The target is a protein from the Bacteroidota/Chlorobiota group that contains a signal transduction histidine kinase dimerisation/phosphoacceptor domain, and the sequence here may be just one domain of it. The site is a helical surface that mixes charged, polar and hydrophobic side chains.

Target sequence: MDVQTASELKQALARVRGLLSRIHHDVNNPLSVLSGNVELLQELVSVLGMEEELREPLADMLEAVQGLGDSIDRLMVVRGMLSELESKVD

The binder is an antibody Fv, which starts as: VH: EVQLVESGGGLVQPGGSLRLSCAASGFTDSSGLTHWVRQAPGKGLEWVASIDPDLDETSYADSVKGRFTISADTSKNTAYLQMNSLRAEDTAVYYCARAGYLRGLYGLVYALEYWGQGTLVTVSS VL: DIQMTQSPSSLSASVGDRVTITCRASQSIGFALAWYQQKPGSAPSLLIYSASTLQSGVPSRFSGSRSGTDFTLTISSLQPEDFATYYCQQDYSYGPYTFGQGTKVEIK

Co-folded model of the target and the binder:
Amino acid sequence: MDVQTASELKQALARVRGLLSRIHHDVNNPLSVLSGNVELLQELVSVLGMEEELREPLADMLEAVQGLGDSIDRLMVVRGMLSELESKVD
Amino acid sequence: EVQLVESGGGLVQPGGSLRLSCAASGFTDSSGLTHWVRQAPGKGLEWVASIDPDLDETSYADSVKGRFTISADTSKNTAYLQMNSLRAEDTAVYYCARAGYLRGLYGLVYALEYWGQGTLVTVSS
Amino acid sequence: DIQMTQSPSSLSASVGDRVTITCRASQSIGFALAWYQQKPGSAPSLLIYSASTLQSGVPSRFSGSRSGTDFTLTISSLQPEDFATYYCQQDYSYGPYTFGQGTKVEIK
């Protein structure tokens, strides 16, 4: 692989890494807000005595938010793979 | 191991210019955001500017917009802050900082894990 | 911009005291809140991230908590090395980041 092609490949890998990090941040922040509001609703359910009606739906929502967080965290694994590929371009 | 080292501070007259450097070493991943945070004497911390070197995207505090330019040279693992039209209120210790990829409750967070020692900029007549 | 209102601006305490510092965000930021400790003449250091997670090497006497947009840093038994200035900071938006104005913890 010649020097110009290697440089272009490294630049493309850097752009993809940057986009993965941006997407992760842009999704992770609203997930954090959702998690905080589910916790607040769980506290209110207890105070209002609605636990039988709402406990399981709120627990399901929290589990879903955590699952989305875990899924989006895999972008950071992919980002690590791109960094490893970049180290091999020479 | 991991270090951020600022340089380029000094005494300058109002209206003058300085260029600060933030040299990074020991990082295995060079693609994190680099930030400049300043602290005026006896005052709190104020964010100044950020750069994403992978996307070449920048952001600035309103107090410095149009006067300061952040840039990066990824081949040297170094970020720069070009400060023009300096004013007395720009007198501060300037820190560079980088986010770590720390794992929080619901994913990675971007808290400022790494800080340099700071470089003093004094703007005085 | 997200404003961080920190209180108190200073406090005096003795070794062994329980110290509480609060920070309020102007909007919902979830858990995107960090606390920093700064000793005189030194750069800030990260103490807590994600509202309640201790950075590696931080003693267990430090803790962080969240209730809605209100965040609290607690030192359960103040030690001589804890006399410092503490800052909260939101990392929900990392340009602009915003810091609280700081809380100076002084010897009584």

Numbering runs sequentially along each chain. Binder residues are marked heavy or light, and all others belong to the target. Nothing here is measured in a laboratory: structures and outcomes alike are a model's predictions.

## Trial 1

In the third heavy loop, heavy Y101 hydrogen-bonds to target R79 and rests against it. Heavy L108 touches target H24 and M76, with a backbone hydrogen bond to N28. What do heavy Y101F and heavy L108I do together?

Result: Predicted binding is improved, and this design becomes the current lead. Heavy F101 loses the hydrogen bond but lies against both M76 and R79, while heavy I108 keeps its contacts and adds D73. Closer packing around M76 may explain the gain, though neither substitution can be credited alone.

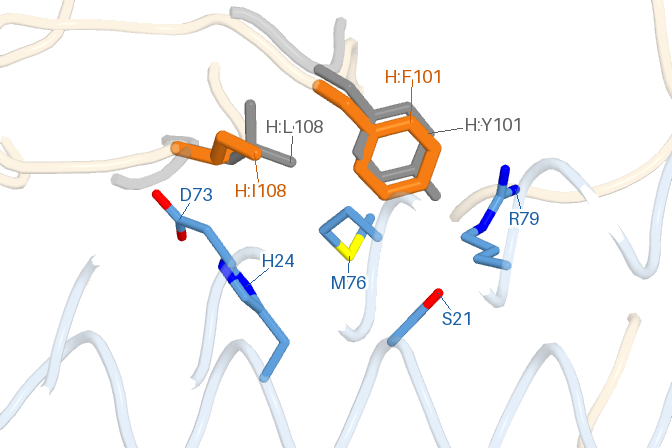
Heavy L108I and Y101F near target S21, H24, D73, M76 and R79, with old side chains gray, new ones orange and target residues blue. These views use one predicted model apiece and draw its polar contacts as dashes; the text follows the consensus of the predictions, so the two can differ.

## Trial 2

Heavy G32 only grazes target R79. Light F31 covers target S35 and G36, and its backbone hydrogen-bonds to S32. How do heavy G32L and light F31L fare?

Result: Predicted binding is sharply reduced, and the antibody cannot be placed reliably. Leucine may crowd a spot suited to glycine, but the two effects are not separated here.

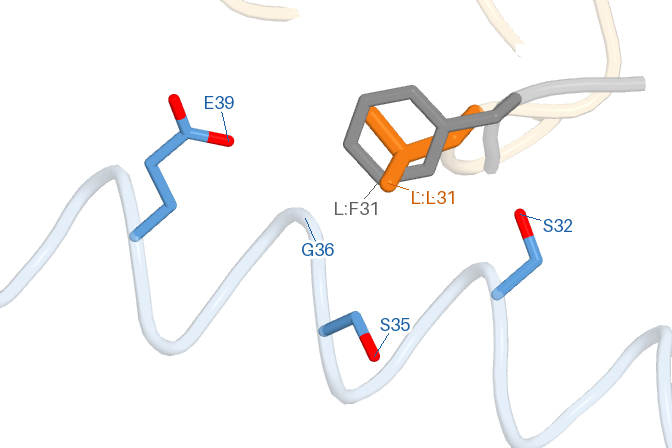
Light F31L beside target S32, S35, G36 and E39.

## Trial 3

Heavy D54 forms a salt bridge with target R17 and touches A14 and G18. Light Y92 lies on target N29 and V33, with backbone hydrogen bonds to H25 and N29. What follows from heavy D54Y and light Y92R?

Result: Predicted binding is greatly reduced, and no dependable complex emerges. Likely costs are the loss of the charge that pairs with R17 and of the ring that covers V33.

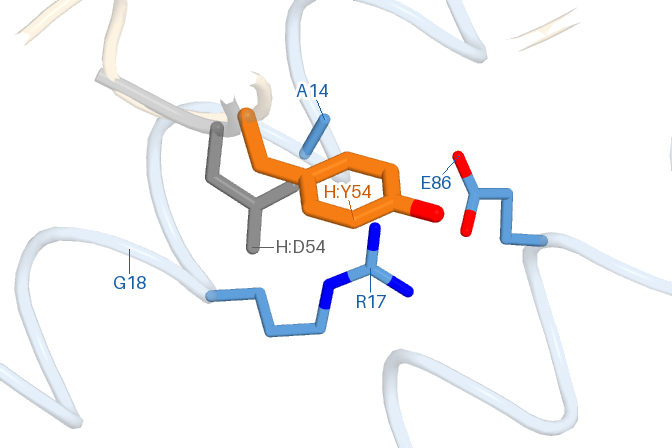
Heavy D54Y, overlaid on the earlier pose, with target A14, R17, G18 and E86.

## Trial 4

Heavy S31 touches target R17 and hydrogen-bonds to R79, while heavy E57 makes a salt bridge with target R22. What happens with heavy S31Q and heavy E57P?

Result: The pair leaves predicted binding much reduced and the pose uncertain. Proline cannot form the salt bridge and may distort the backbone, and glutamine may be too long for serine's place.

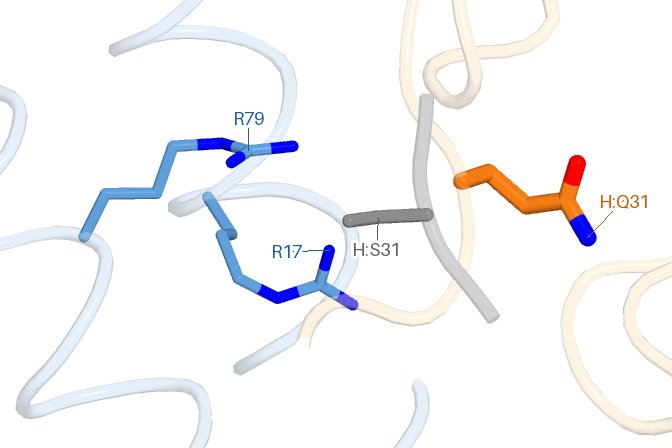
Heavy S31Q with target R17 and R79.

## Trial 5

Heavy L55 sits against target G18 and L19. Heavy I108 contacts target H24, D73 and M76, and its backbone bonds to N28. What is the effect of heavy L55R with heavy I108N?

Result: Predicted binding is strongly reduced, with no trustworthy pose. Both substitutions put polar groups where hydrocarbon meets the target, and such groups are probably costly to bury.

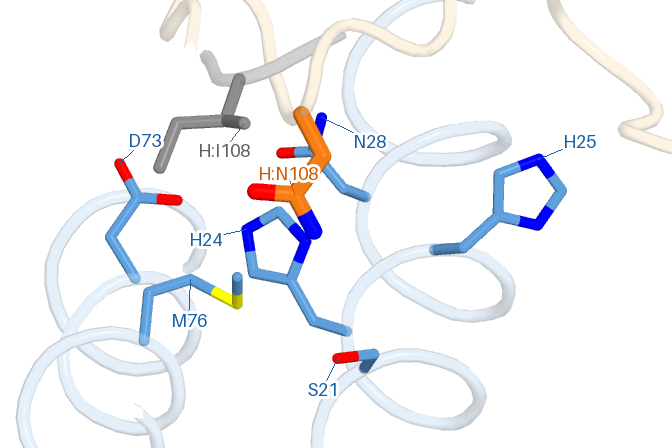
Heavy I108N, overlaid on the earlier pose, with target S21, H24, H25, N28, D73 and M76.

## Trial 6

Light F31 lies over target S35 and G36, and light Y92 over N29 and V33. Both also make backbone hydrogen bonds. How does the design respond to light F31L and light Y92W?

Result: Predicted binding is improved, and both substitutions join the current lead. The backbone bonds persist, light L31 adds packing against S32, and light W92 keeps tyrosine's partners, perhaps covering them better with its larger ring. Elsewhere, heavy Y106 trades target E39 for N28 and L31. Since light F31L is tolerated here, heavy G32L is the likelier problem in trial 2.

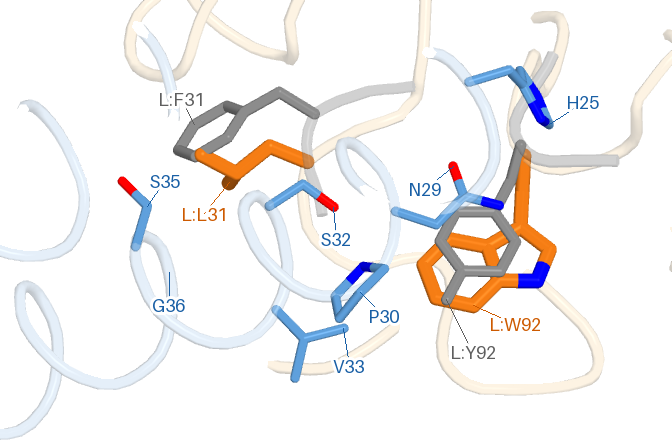
Light Y92W and F31L with target H25, N29, P30, S32, V33, S35 and G36.

## Trial 7

Heavy L55 contacts target G18 and L19, and light Y94 leans on target R22 and H25. What comes of heavy L55H and light Y94W?

Result: Predicted binding is reduced by a wide margin, and the antibody's position is unclear. Glycine lets a partner come very close to the helix at G18, so a rigid, polar histidine may fit worse than leucine. The bulkier tryptophan could also contribute.

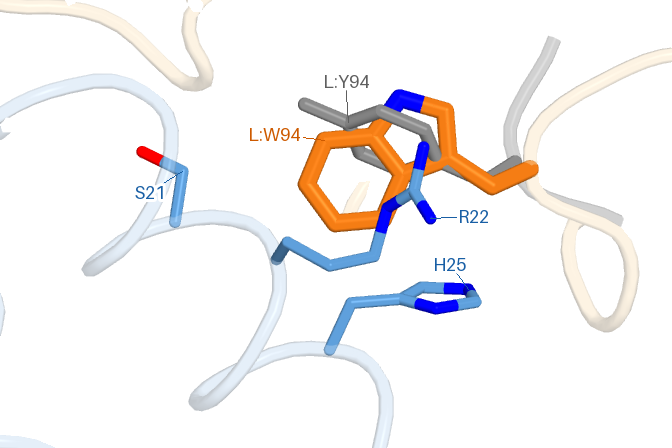
Light Y94W beside target S21, R22 and H25.

## Trial 8

Heavy F101 now rests on target M76, while heavy G107 makes only faint contact with target N28 and D73. What do heavy F101Y and heavy G107S bring?

Result: With this pair, predicted binding is improved, and both are carried forward. Heavy Y101 still rests on M76, heavy S107 hydrogen-bonds to N28, and heavy Y106 regains E39. A small hydroxyl reaching the asparagine amide is a plausible benefit, although the restored tyrosine may share the credit.

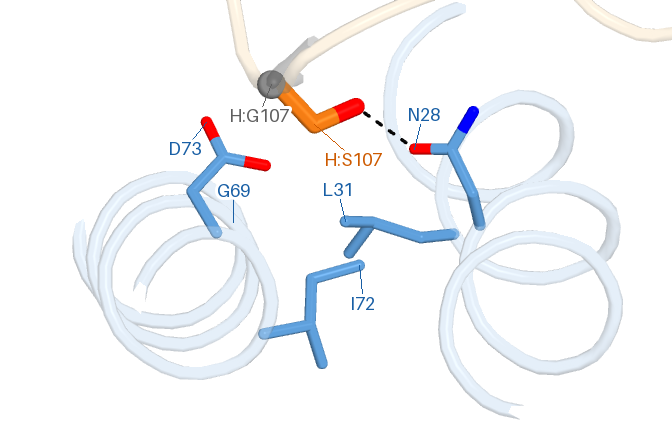
Heavy G107S among target N28, L31, G69, I72 and D73.

## Trial 9

Heavy R103 forms salt bridges with target D70 and D73, and heavy L105 scarcely reaches target E39. Where do heavy R103S and heavy L105M take the design?

Result: Predicted binding is greatly reduced. Neither new residue holds a stable contact, and heavy Y106 loses S35 and E39. Removing the positive charge that faces two aspartates is the likeliest cause.

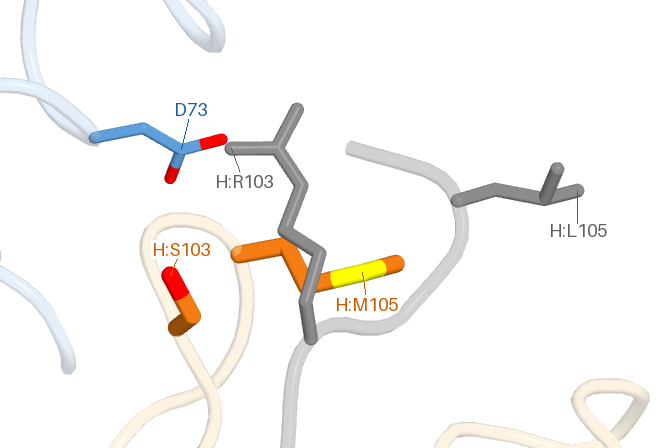
Heavy R103S and L105M near target D73, with the old binder overlaid on the new pose.

## Trial 10

Heavy S107 hydrogen-bonds to target N28, heavy I108 contacts H24, D73 and M76, and light W92 covers N29 and V33. What if heavy S107G, heavy I108L and light W92Y restore the starting residues?

Result: Predicted binding is much reduced, and no reliable pose remains. At least one of the replaced residues seems important to the current lead, but this trial cannot say which.

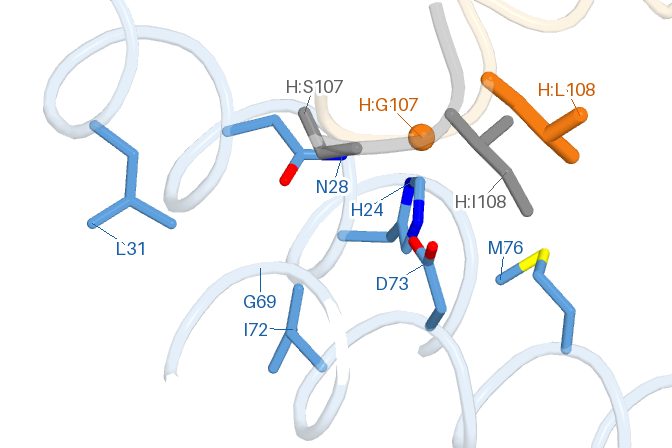
Heavy I108L and S107G with target H24, N28, L31, G69, I72, D73 and M76.

## Trial 11

Heavy D54 pairs with target R17, light S93 brushes H25, and light Y94 lies against R22 and H25. How do heavy D54N, light S93K and light Y94G play out?

Result: Together they leave predicted binding sharply reduced, without a convincing complex. Asparagine keeps aspartate's shape but not its charge, and glycine removes a whole ring. Either loss could matter, as could adding a lysine near this arginine-rich stretch.

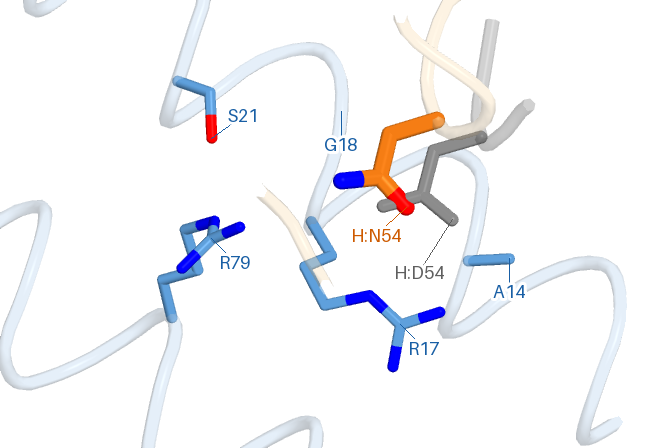
Heavy D54N, overlaid on the earlier pose, with target A14, R17, G18, S21 and R79.

## Trial 12

Heavy L55 meets target G18 and L19, while light G30 skims target S32 and V33. What do heavy L55R and light G30A do?

Result: Predicted binding is strongly reduced, and the pose is unresolved. As in trial 5, arginine may be unwelcome near target R15 and R22, though alanine could also strain the light loop.

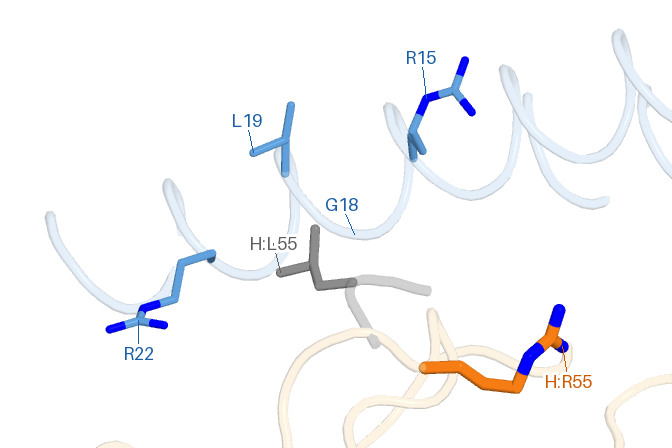
Heavy L55R, overlaid on the earlier pose, with target R15, G18, L19 and R22.

## Trial 13

Heavy S107 bonds to target N28. Light W92 covers target N29 and V33, and its backbone bonds to H25 and N29. What follows from heavy S107G and light W92G?

Result: Predicted binding is greatly reduced, with no credible placement. The design gives up a hydroxyl and a broad ring, and the two glycines may also loosen their loops.

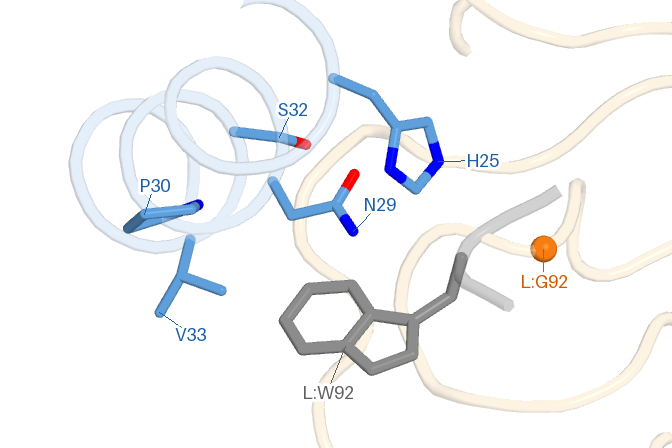
Light W92G with target H25, N29, P30, S32 and V33.

## Trial 14

Heavy Y106 nestles among target S35, E39, L62, V65 and Q66, hydrogen-bonding to E39. Light Y94 touches target R22 and H25. How do heavy Y106F and light Y94W fare?

Result: Predicted binding is reduced. Heavy F106 keeps S35, L62 and Q66 but loses E39 and V65, while light W94 retains both partners. This suggests that the missing hydroxyl matters, without ruling out a cost from tryptophan.

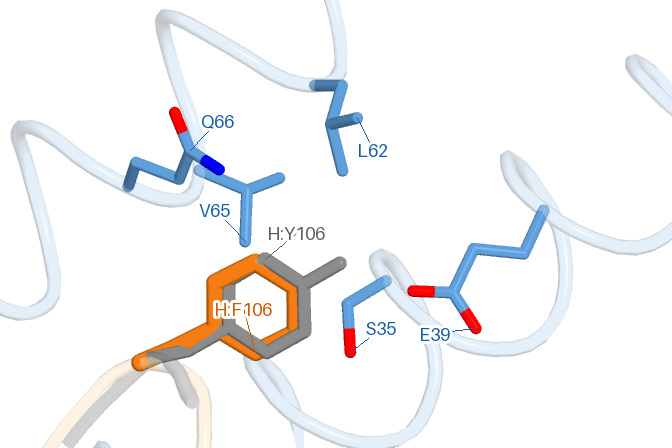
Heavy Y106F among target S35, E39, L62, V65 and Q66.

## Trial 15

Heavy Y110 lies against target H24 and H25, hydrogen-bonding to H24 and to the backbone of S21 and H25. Heavy L55 touches G18 and L19, and light Y94 touches R22 and H25. What happens with heavy L55I, heavy Y110R and light Y94L?

Result: Predicted binding is reduced substantially. Heavy I55 keeps only G18, and heavy R110 and light L94 keep only H25. Thinner packing and the lost hydrogen bonds probably both count.

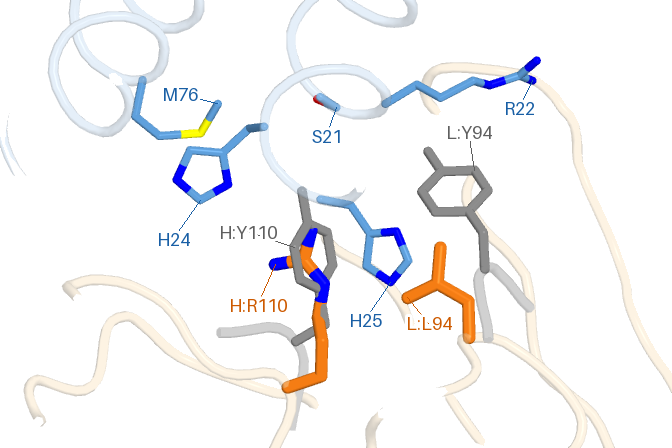
Heavy Y110R and light Y94L with target S21, R22, H24, H25 and M76.

## Trial 16

Heavy A99 has no lasting target contact, and heavy L105 just reaches target E39. Light L31 rests on target S32 and G36, with a backbone bond to S32. What is the effect of heavy A99E, heavy L105R and light L31Q?

Result: Predicted binding is improved, and all three enter the current lead. Heavy R105 lies against E39 and forms a salt bridge with it, while light Q31 keeps leucine's contacts. Heavy D29 and heavy Y101 also regain bonds to R79. The new charge pair is the most evident explanation, but it is not isolated. Heavy E99 makes no steady contact, so its role is unexplained.

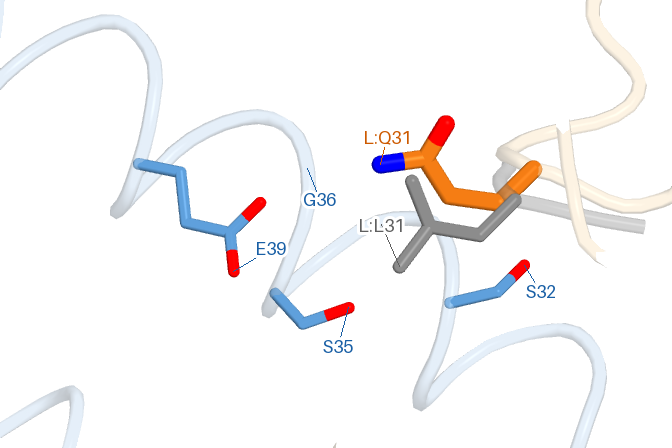
Light L31Q beside target S32, S35, G36 and E39.

## Trial 17

Heavy S107 bonds to target N28 and touches G69, while light Q31 sits on target S32 and G36. What comes of heavy S107G and light Q31F?

Result: Predicted binding is sharply reduced. Heavy G107 merely grazes D73, and heavy R103 loses its salt bridge there. Light F31 keeps G36 and the backbone bond, but no longer packs against S32. Every trial that removes this serine fares badly, which suggests it steadies the loop, though it never changes alone.

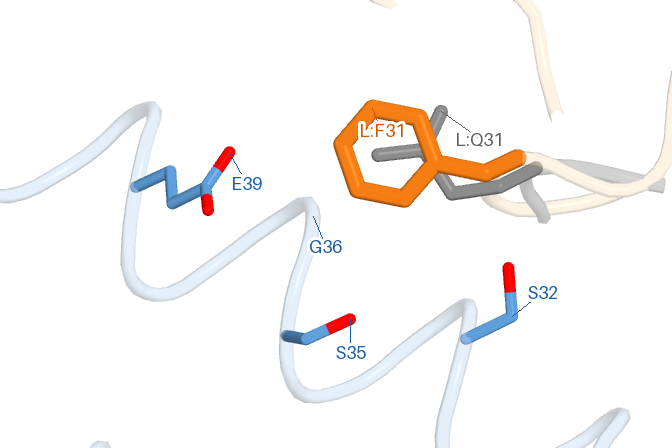
Light Q31F beside target S32, S35, G36 and E39.

## Trial 18

Heavy E57 forms a salt bridge with target R22, and light Y94 contacts R22 and H25. How does the design respond to heavy E57R and light Y94H?

Result: Predicted binding is reduced. Light H94 keeps both contacts and adds hydrogen bonds to H25 and D26, but heavy R57 puts a positive charge beside R22. Repulsion in place of a salt bridge probably outweighs the new bonds.

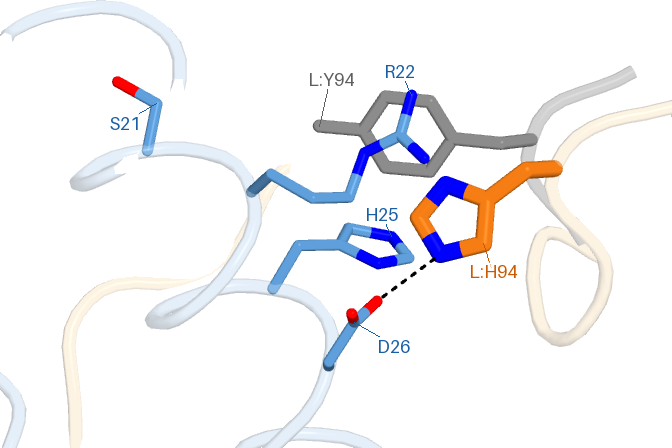
Light Y94H with target S21, R22, H25 and D26.

## What the predictions favor

The best design comes from trial 16, with a confidently modelled interface and predicted binding greatly improved over the start. It carries heavy A99E, L105R, G107S and L108I, along with light F31Q and Y92W.

Final sequence: VH: EVQLVESGGGLVQPGGSLRLSCAASGFTDSSGLTHWVRQAPGKGLEWVASIDPDLDETSYADSVKGRFTISADTSKNTAYLQMNSLRAEDTAVYYCAREGYLRGRYSIVYALEYWGQGTLVTVSS VL: DIQMTQSPSSLSASVGDRVTITCRASQSIGQALAWYQQKPGSAPSLLIYSASTLQSGVPSRFSGSRSGTDFTLTISSLQPEDFATYYCQQDWSYGPYTFGQGTKVEIK

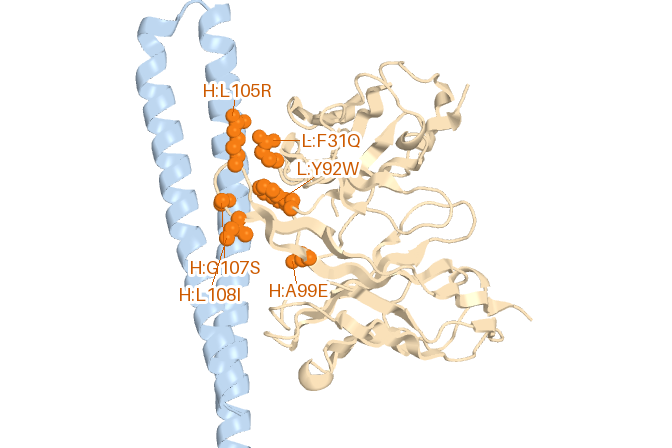
The whole final complex, with the target pale blue, the binder pale orange and side chains that differ from the start as orange spheres.

Because substitutions always come in groups, preferences at single positions are inferences. The predictions favor matching charge patch by patch. Acidic heavy D29 faces target R79, heavy D54 faces R17, and heavy D52 and heavy E57 face R22. On the target's acidic side, heavy R103 pairs with D73 and heavy R105 with E39.

Between these patches, they favor close packing combined with hydrogen bonds. Tyrosines suit heavy 101, 106 and 110, bonding to target R79, E39 and H24, although phenylalanine is also tolerated at heavy 101. Small, polar heavy S107 reaches N28, while aliphatic heavy L55 and heavy I108 fit against the helices. Light W92 and light Y94 supply aromatic surfaces. Light 31 accepts several side chains while keeping its backbone bond to S32.

The predictions disfavor removing or reversing the paired charges, putting polar residues at heavy 55 or 108, and adding bulk at heavy 32. They also argue against returning heavy 107 to glycine or stripping the rings from heavy 110, light 92 and light 94.